Substitutions in a minibinder against a DUF3630 family protein

The target, a DUF3630 family protein from Pseudomonadota, or possibly one domain of it: MEPYSFDKRVENLIKSYFADNKNVSYNIDAENINIHLIEVNNVDCASLDVQKIDGYFKIYFWDGYSQSEVIEVNSEKDAAKTIKRFLKKLVKILNR

The starting design, a minibinder of 66 residues: QRPPLSPKDRAWKIAWLERHIARAELKIEILKARGGSRDDRKRIRASQRRLRGLRAALAEVEAEAQ

Modelled complex:
Amino acid sequence: MEPYSFDKRVENLIKSYFADNKNVSYNIDAENINIHLIEVNNVDCASLDVQKIDGYFKIYFWDGYSQSEVIEVNSEKDAAKTIKRFLKKLVKILNR
Amino acid sequence: QRPPLSPKDRAWKIAWLERHIARAELKIEILKARGGSRDDRKRIRASQRRLRGLRAALAEVEAEAQ
Repeated sequence: MEPYSFDKRVENLIKSYFADNKNVSYNIDAENINIHLIEVNNVDCASLDVQKIDGYFKIYFWDGYSQSEVIEVNSEKDAAKTIKRFLKKLVKILNR
Repeated sequence: QRPPLSPKDRAWKIAWLERHIARAELKIEILKARGGSRDDRKRIRASQRRLRGLRAALAEVEAEAQ
């Protein structure tokens, strides 16, 4: 059994909240994690974007409506915790 | 204390910012074309705040390359 990487942990979180929902799109690669909702009649949909930078993570959240946050964290543990918090917000936005 | 972004990371950030600026600009134009309800005006103001923040971030990233 191989150990879970950070990317696999994040992908598992995304799948646990959204499964195969057609209104959620995401991409994970070596440099970035990008998640966005697909909303009818909103060209600037809610999104969660993570840039993996040497020594830290920069996390961008946009609620698609009025609120945004930018957070820097210095560890994978804190990044995963912050990502989970924002994924919960995306679930609320998706189900409104 | 943070080192400058690598050329690769900076290029990604610029591209990301430009995409989100374009989305915010388009949303503002769509809302303005809809005739100006109170809710539309509130959303325009929120998108304008977002656009100003994105533009400031882009200017900062571009200035760091100097």

The site spans several target strands and their neighbouring loops. The strands present polar Asp49, Gln51, Lys58 and Glu72 alongside Ile53 and the aromatic Tyr56, Tyr60 and Trp62. The loops contribute Glu31, the stretch from Asn41 to Asp44, and Tyr65 and Ser66. The binder meets this surface with an N-terminal loop and two helices. Nothing here is measured in a lab: the structures are predictions, and each effect is judged from the computed interface.

The first variant carries Arg50Ile, in the binder's second helix, and predicted affinity decreases sharply from that of the starting design. Arg50 forms a salt bridge with target Asp44 and rests against target Trp62. Arginine suits such a spot because it can lie along an aromatic ring while its charged tip reaches an acid. Isoleucine is shorter and uncharged, which probably explains the loss, although the variant cannot be placed reliably on the target. The starting design is kept.

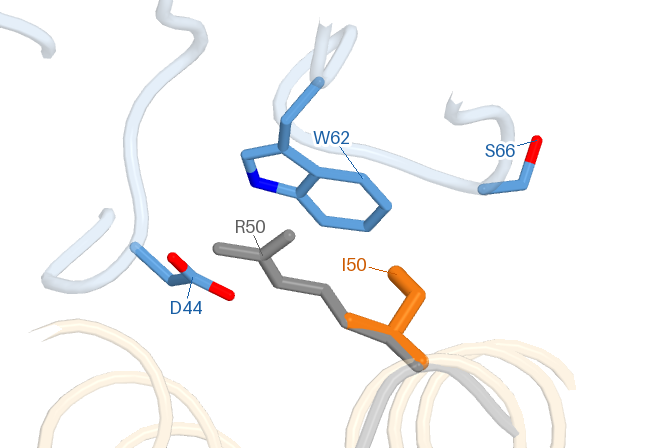
Arg50Ile laid onto the earlier design's pose, with the old side chain in gray, the new one in orange, and target Asp44, Trp62 and Ser66 in blue. Each close-up shows one of several predicted models, with close polar atoms joined by dashes; the text follows the consensus of the predictions, so the two can differ.

Leu26His, Ala46Leu and Arg50Lys together make the modelled interaction much weaker. The original residues touch target Val43, Ser66 and the Asp44 and Trp62 pair, respectively, and no dependable structure shows what their replacements do. Lysine keeps the positive charge but lacks arginine's flat guanidinium group. That may matter, but either of the other substitutions could also be responsible.

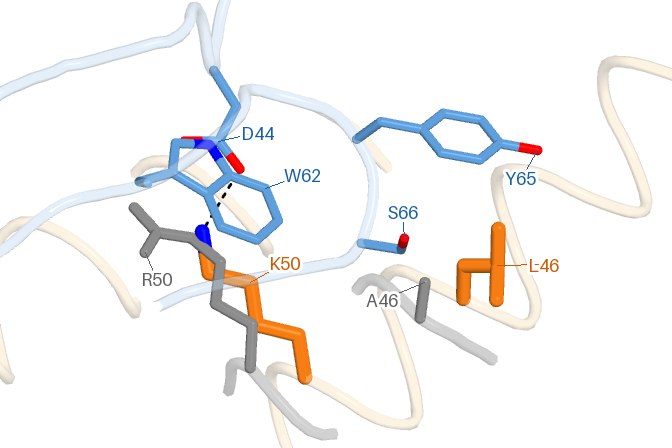
Arg50Lys and Ala46Leu, with target Asp44, Trp62, Tyr65 and Ser66.

Ala24His, alone in the first helix, brings a large predicted loss. Ala24 only grazes target Asp44, and the variant's position on the target is uncertain. One plausible reading is that there is too little room here for a ring: a residue with little contact can still matter by being small.

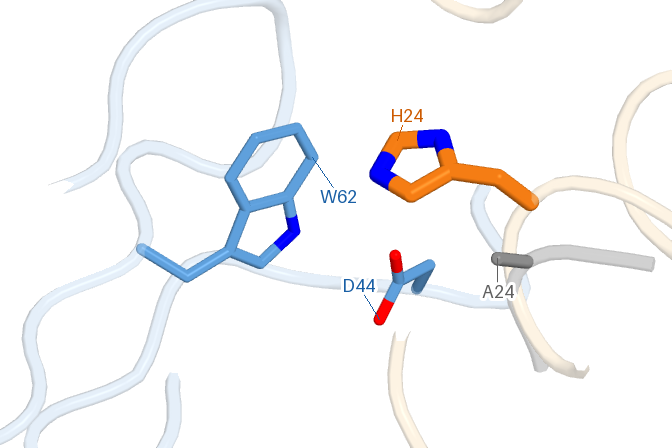
Ala24His, with target Asp44 and Trp62.

With Arg23Gly, Ala24Leu and Arg50Asp, predicted binding is far weaker than for the starting design. All three original residues lie by target Asp44. No trustworthy arrangement emerges for the variant, but chemistry suggests several problems: glycine removes a contact and tends to destabilize helices, leucine adds bulk, and aspartate sets a negative charge opposite another.

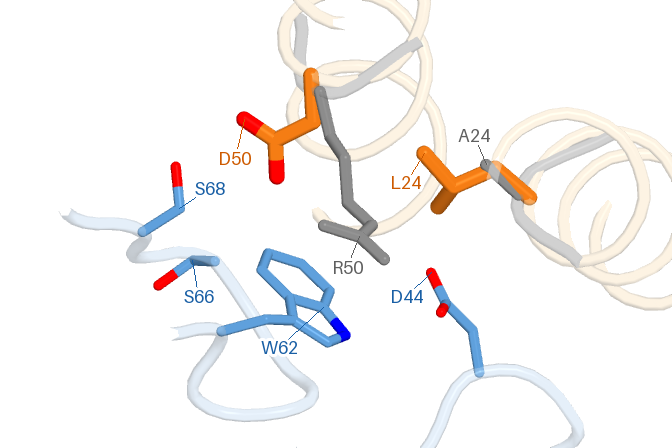
Arg50Asp and Ala24Leu laid onto the earlier design's pose, with target Asp44, Trp62, Ser66 and Ser68.

A variant pairing Arg2Lys with Ala24Thr underperforms in silico by a wide margin. Arg2, in the binder's N-terminal loop, lies against target Tyr56 and forms a salt bridge with target Glu72. Lysine could in principle keep that bridge, while threonine is larger than alanine and less suited to a helix. The modelled complex is too uncertain to favor either cause, and the starting design remains the best design so far.

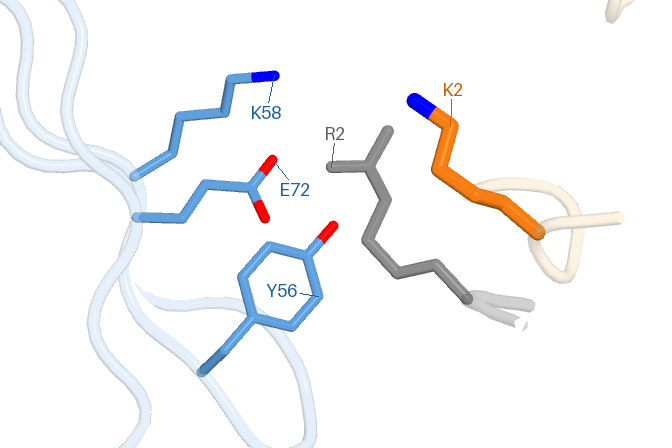
Arg2Lys laid onto the earlier design's pose, with target Tyr56, Lys58 and Glu72.

Arg43Tyr, in the second helix, increases predicted affinity. Both the old and the new side chain sit against target Tyr65, so the partner is unchanged. An aromatic ring probably offers that tyrosine a broader, less mobile surface than arginine does. The substitution is carried forward.

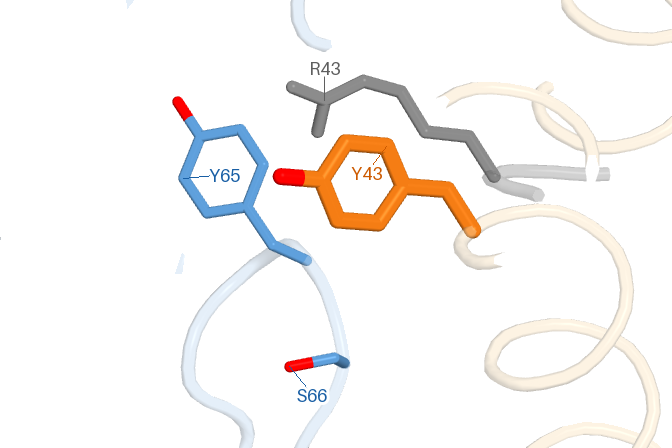
Arg43Tyr, with target Tyr65 and Ser66.

When Arg23Gln and Ile30Thr are added to this design, the modelled interaction gets weaker. In the best design so far, Arg23 forms a salt bridge with target Asp44 and a hydrogen bond to the backbone of target Cys45. Gln23 still touches and hydrogen-bonds to Asp44, but gives up the charge pairing and the backbone bond. Thr30 loses the contact that Ile30 makes with target Val43. Either change could account for the result, and neither is kept.

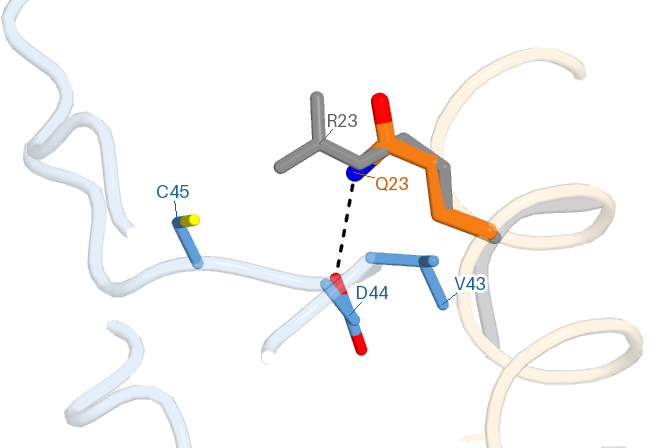
Arg23Gln, with target Val43, Asp44 and Cys45.

Trp16His and Lys27Arg, both in the first helix, give a large predicted gain. His16 stays against target Asp49 and Tyr60, though without tryptophan's hydrogen bond to Asp49, and binder Trp12 now also reaches Asp49. Arg27 keeps lysine's hydrogen bond to target Asn42 and its contact with Asp44, adds packing against Asn42, and loses a bond to the backbone of target Gly64. A smaller ring may let the helix settle closer, and arginine may cover the polar loop better, but their contributions cannot be separated. Both join Tyr43 in the best design so far.

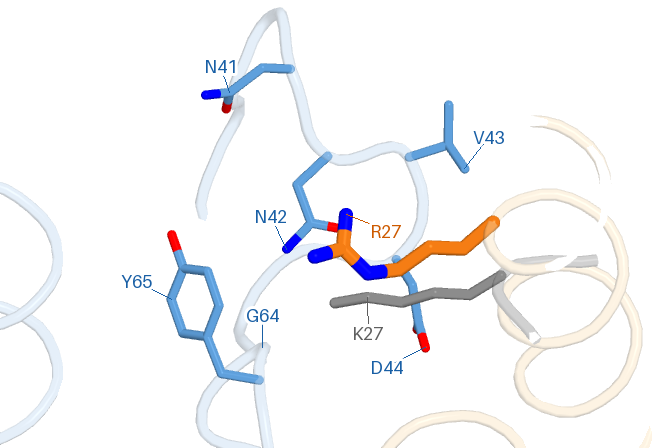
Lys27Arg, with target Asn41, Asn42, Val43, Asp44, Gly64 and Tyr65.

On that background, Ala24Arg makes predicted binding much weaker. A positive charge might seem a good match for target Asp44, which alanine scarcely reaches, yet the variant finds no convincing placement. As with histidine here, excess size is a reasonable inference, and alanine stays.

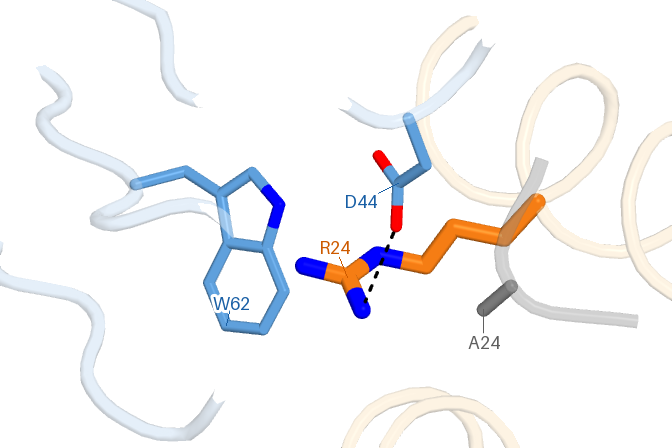
Ala24Arg, with target Asp44 and Trp62.

The next variant combines Leu5Val and Ala46Val, and predicted affinity decreases steeply. Leu5 in the binder's loop rests on target Ile53, a hydrophobic contact that the shorter valine fails to hold. Val46 touches target Tyr65 as well as alanine's partner, Ser66. The loop also seems to shift: binder Pro3 meets target Tyr56, while Arg2 loses a hydrogen bond it had to target Asn74 and approaches the like charge of target Lys58. A poorly seated loop could explain the loss, as could branched valine in the second helix.

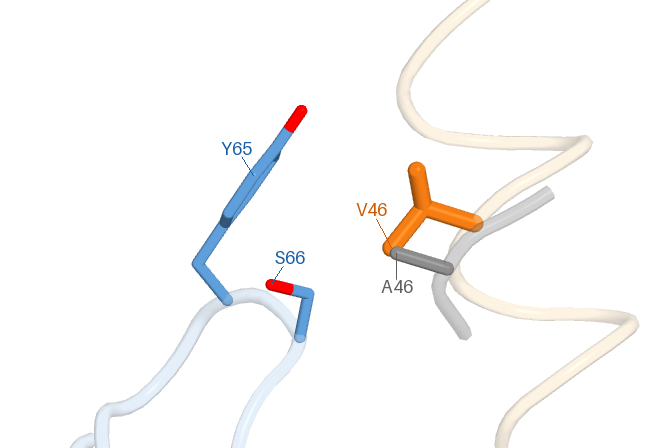
Ala46Val, with target Tyr65 and Ser66.

His16Arg, Arg27Phe and Arg50Leu produce a large predicted loss. The new contacts cannot be read with any confidence. Chemically, the variant removes the ring next to target Asp49 and Tyr60, the hydrogen-bond donor for target Asn42, and the charge paired with target Asp44 from the second helix. Any of these could be costly, and the variant is set aside.

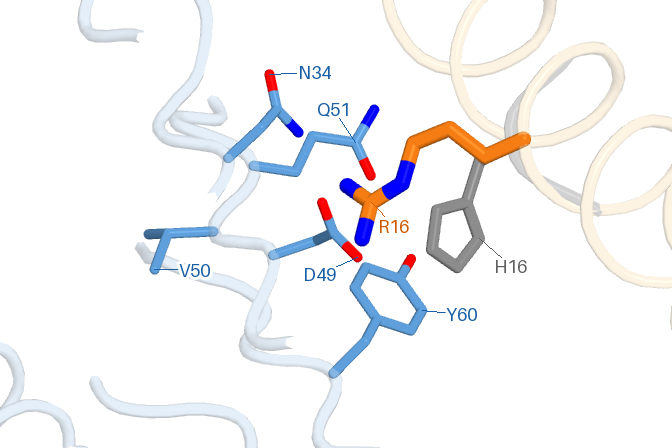
His16Arg laid onto the earlier design's pose, with target Asn34, Asp49, Gln51 and Tyr60.

With Arg2Gly, Leu5Lys and Ala46Met, the modelled interaction gets far weaker. Gly2 keeps none of arginine's contacts with target Tyr56, Glu72 and Asn74, and Lys5 lets go of target Ile53. The backbone hydrogen bond between binder Asp9 and target Gln51 also disappears. Met46 reaches target Tyr65 in addition to Ser66, and new hydrogen bonds link binder His20 to target Asp49 and binder Arg27 to the backbone of target Asn41. Release of the loop is a likely cause, though methionine may contribute. Contacts gained in one place do not guarantee a better interface overall.

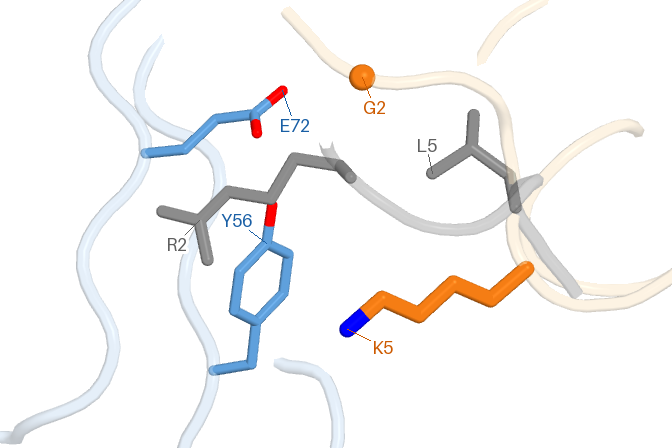
Arg2Gly and Leu5Lys, with the old binder laid onto the new pose, beside target Tyr56 and Glu72.

Arg2His by itself leaves predicted affinity essentially unchanged. Histidine still lies against target Tyr56, replaces the salt bridge to Glu72 with a hydrogen bond, and drops the bond to Asn74. Elsewhere, binder Arg27 gains a bond to the backbone of target Asn41. A full positive charge thus appears dispensable at position 2 when packing and a polar contact remain. The best design so far stays as it is.

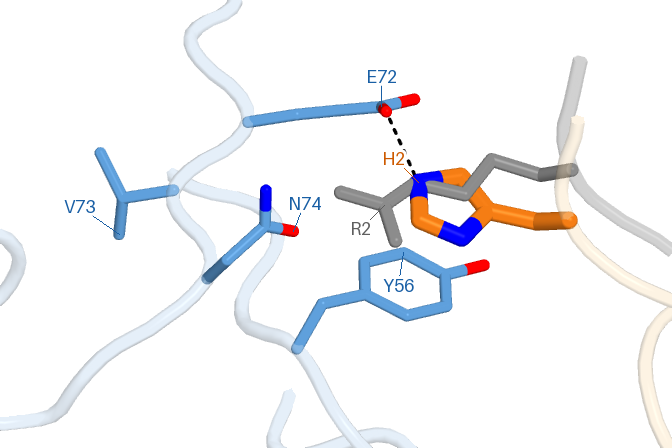
Arg2His, with target Tyr56, Glu72, Val73 and Asn74.

Arg2His combined with Lys13Gln and Ile30Gln outperforms the best design so far in silico. His2 behaves as it does alone. Lys13 sits near target Lys58, where like charges would repel, whereas neutral Gln13 leans on target Gln51 and hydrogen-bonds to it. Gln30 preserves isoleucine's contact with target Val43 and bonds to the backbone of target Asn41, as binder Arg27 now does too. Binder Trp12 loses touch with target Asp49. Since Arg2His alone is neutral, the gain probably involves one or both glutamines. All three substitutions are carried forward.

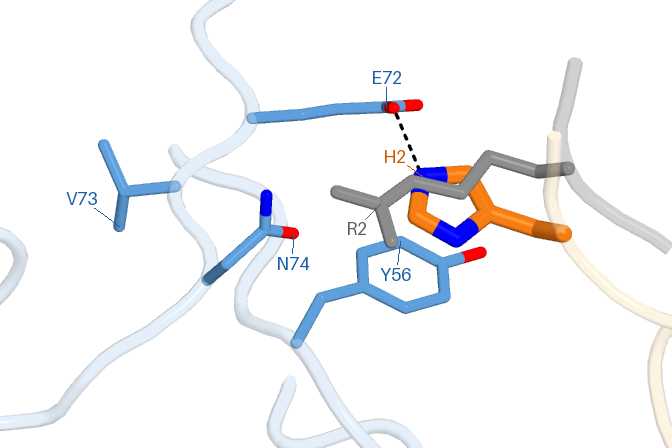
Arg2His in the combined variant, with target Tyr56, Glu72, Val73 and Asn74.

Gly36Glu, in the loop between the helices, and Lys42Arg, in the second helix, leave predicted binding about the same. Neither position has a lasting contact with the target before or after, which fits the result. The pair is not adopted.

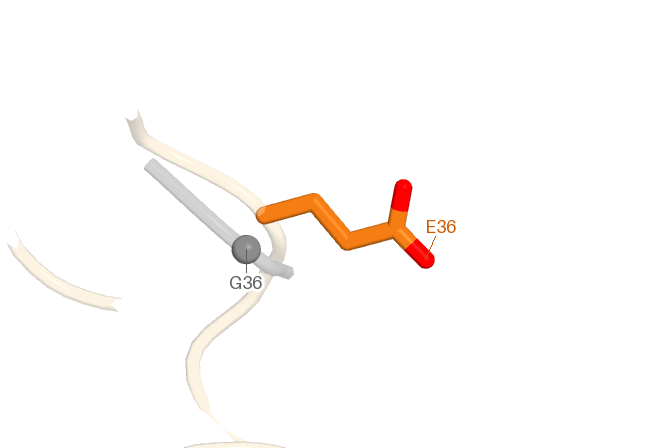
Gly36Glu, with no target residue close enough to be drawn.

His16Ile with Arg50Tyr greatly decreases predicted affinity. Ile16 keeps target Tyr60 as a partner but trades Asp49 for Gln51, and binder Trp12 loses its own contact with Tyr60. Tyr50 lies against target Trp62 and Ser68 but cannot form the salt bridge to Asp44. New polar contacts from binder Arg19 and His20 to target Asp49 do not compensate. The missing bridge is a plausible cause, given Arg50Ile, but Ile16 may share the blame, and both are discarded.

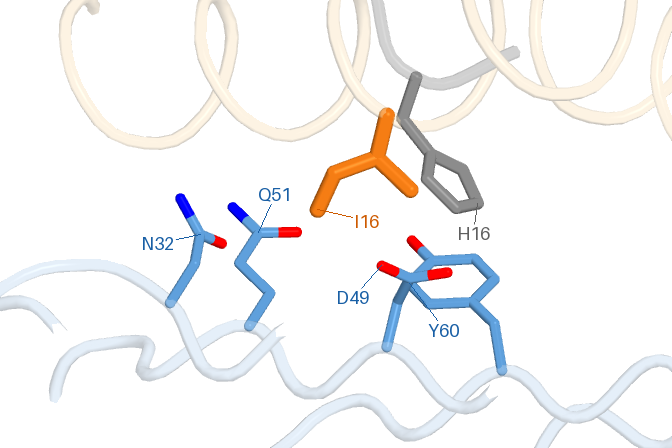
His16Ile, with target Asn32, Asp49, Gln51 and Tyr60.

With Gly36Glu alone, the modelled interaction is about as strong as before. Glutamate, like glycine, stays clear of the target here, and the substitution is not kept.

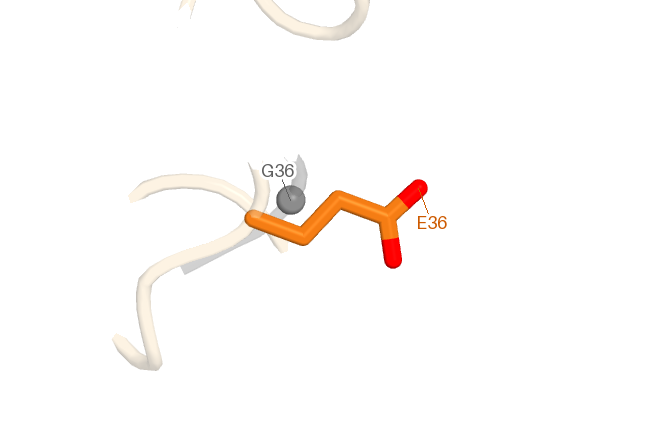
Gly36Glu as a single substitution, with no target residue near enough to show.

The best design overall carries Arg2His, Lys13Gln, Trp16His, Lys27Arg, Ile30Gln and Arg43Tyr. Its interface is modelled with confidence, and its predicted binding is far stronger than that of the starting design.

Its sequence: QHPPLSPKDRAWQIAHLERHIARAELRIEQLKARGGSRDDRKYIRASQRRLRGLRAALAEVEAEAQ

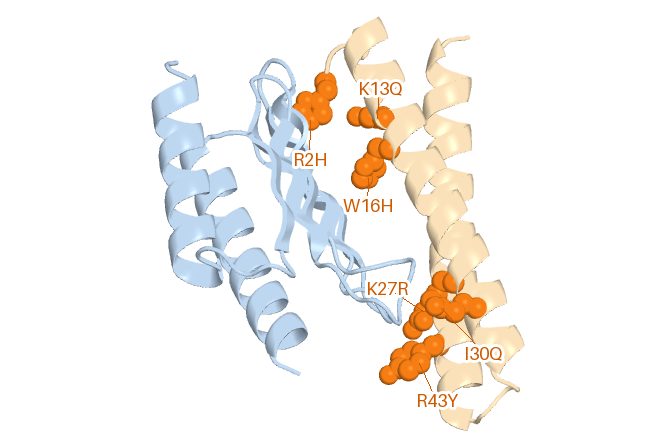
The whole final complex, with the target in pale blue, the binder in pale orange, and side chains that differ from the start as orange spheres.

Around target Asp44 and Trp62, the predictions favor arginine at binder position 50, supplying both charge and packing, and a small alanine at 24. Against target Tyr65, they prefer tyrosine to arginine at 43. These preferences are the best supported, because single substitutions isolate them.

Evidence from combined substitutions favors polar side chains that can also pack along the first helix: glutamine at 13 for target Gln51, histidine at 16 for Asp49 and Tyr60, arginine at 23 for Asp44, and arginine at 27 with glutamine at 30 for the loop from Asn41 to Asp44. The binder's N-terminal loop does best with arginine or histidine at 2, facing target Tyr56 and Glu72, and leucine at 5, reaching target Ile53. Binder Lys8, paired with target Glu31, also belongs to the interface, as do Asp9 and Trp12, but alternatives to them are untested.

The predictions argue most clearly against replacing binder Arg50 or enlarging Ala24. Less certainly, they discourage stripping the N-terminal loop of its contacts or enlarging Ala46, changes seen only alongside others. The substitutions tried at 36 and 42, which make no steady contact with the target, offer no predicted gain.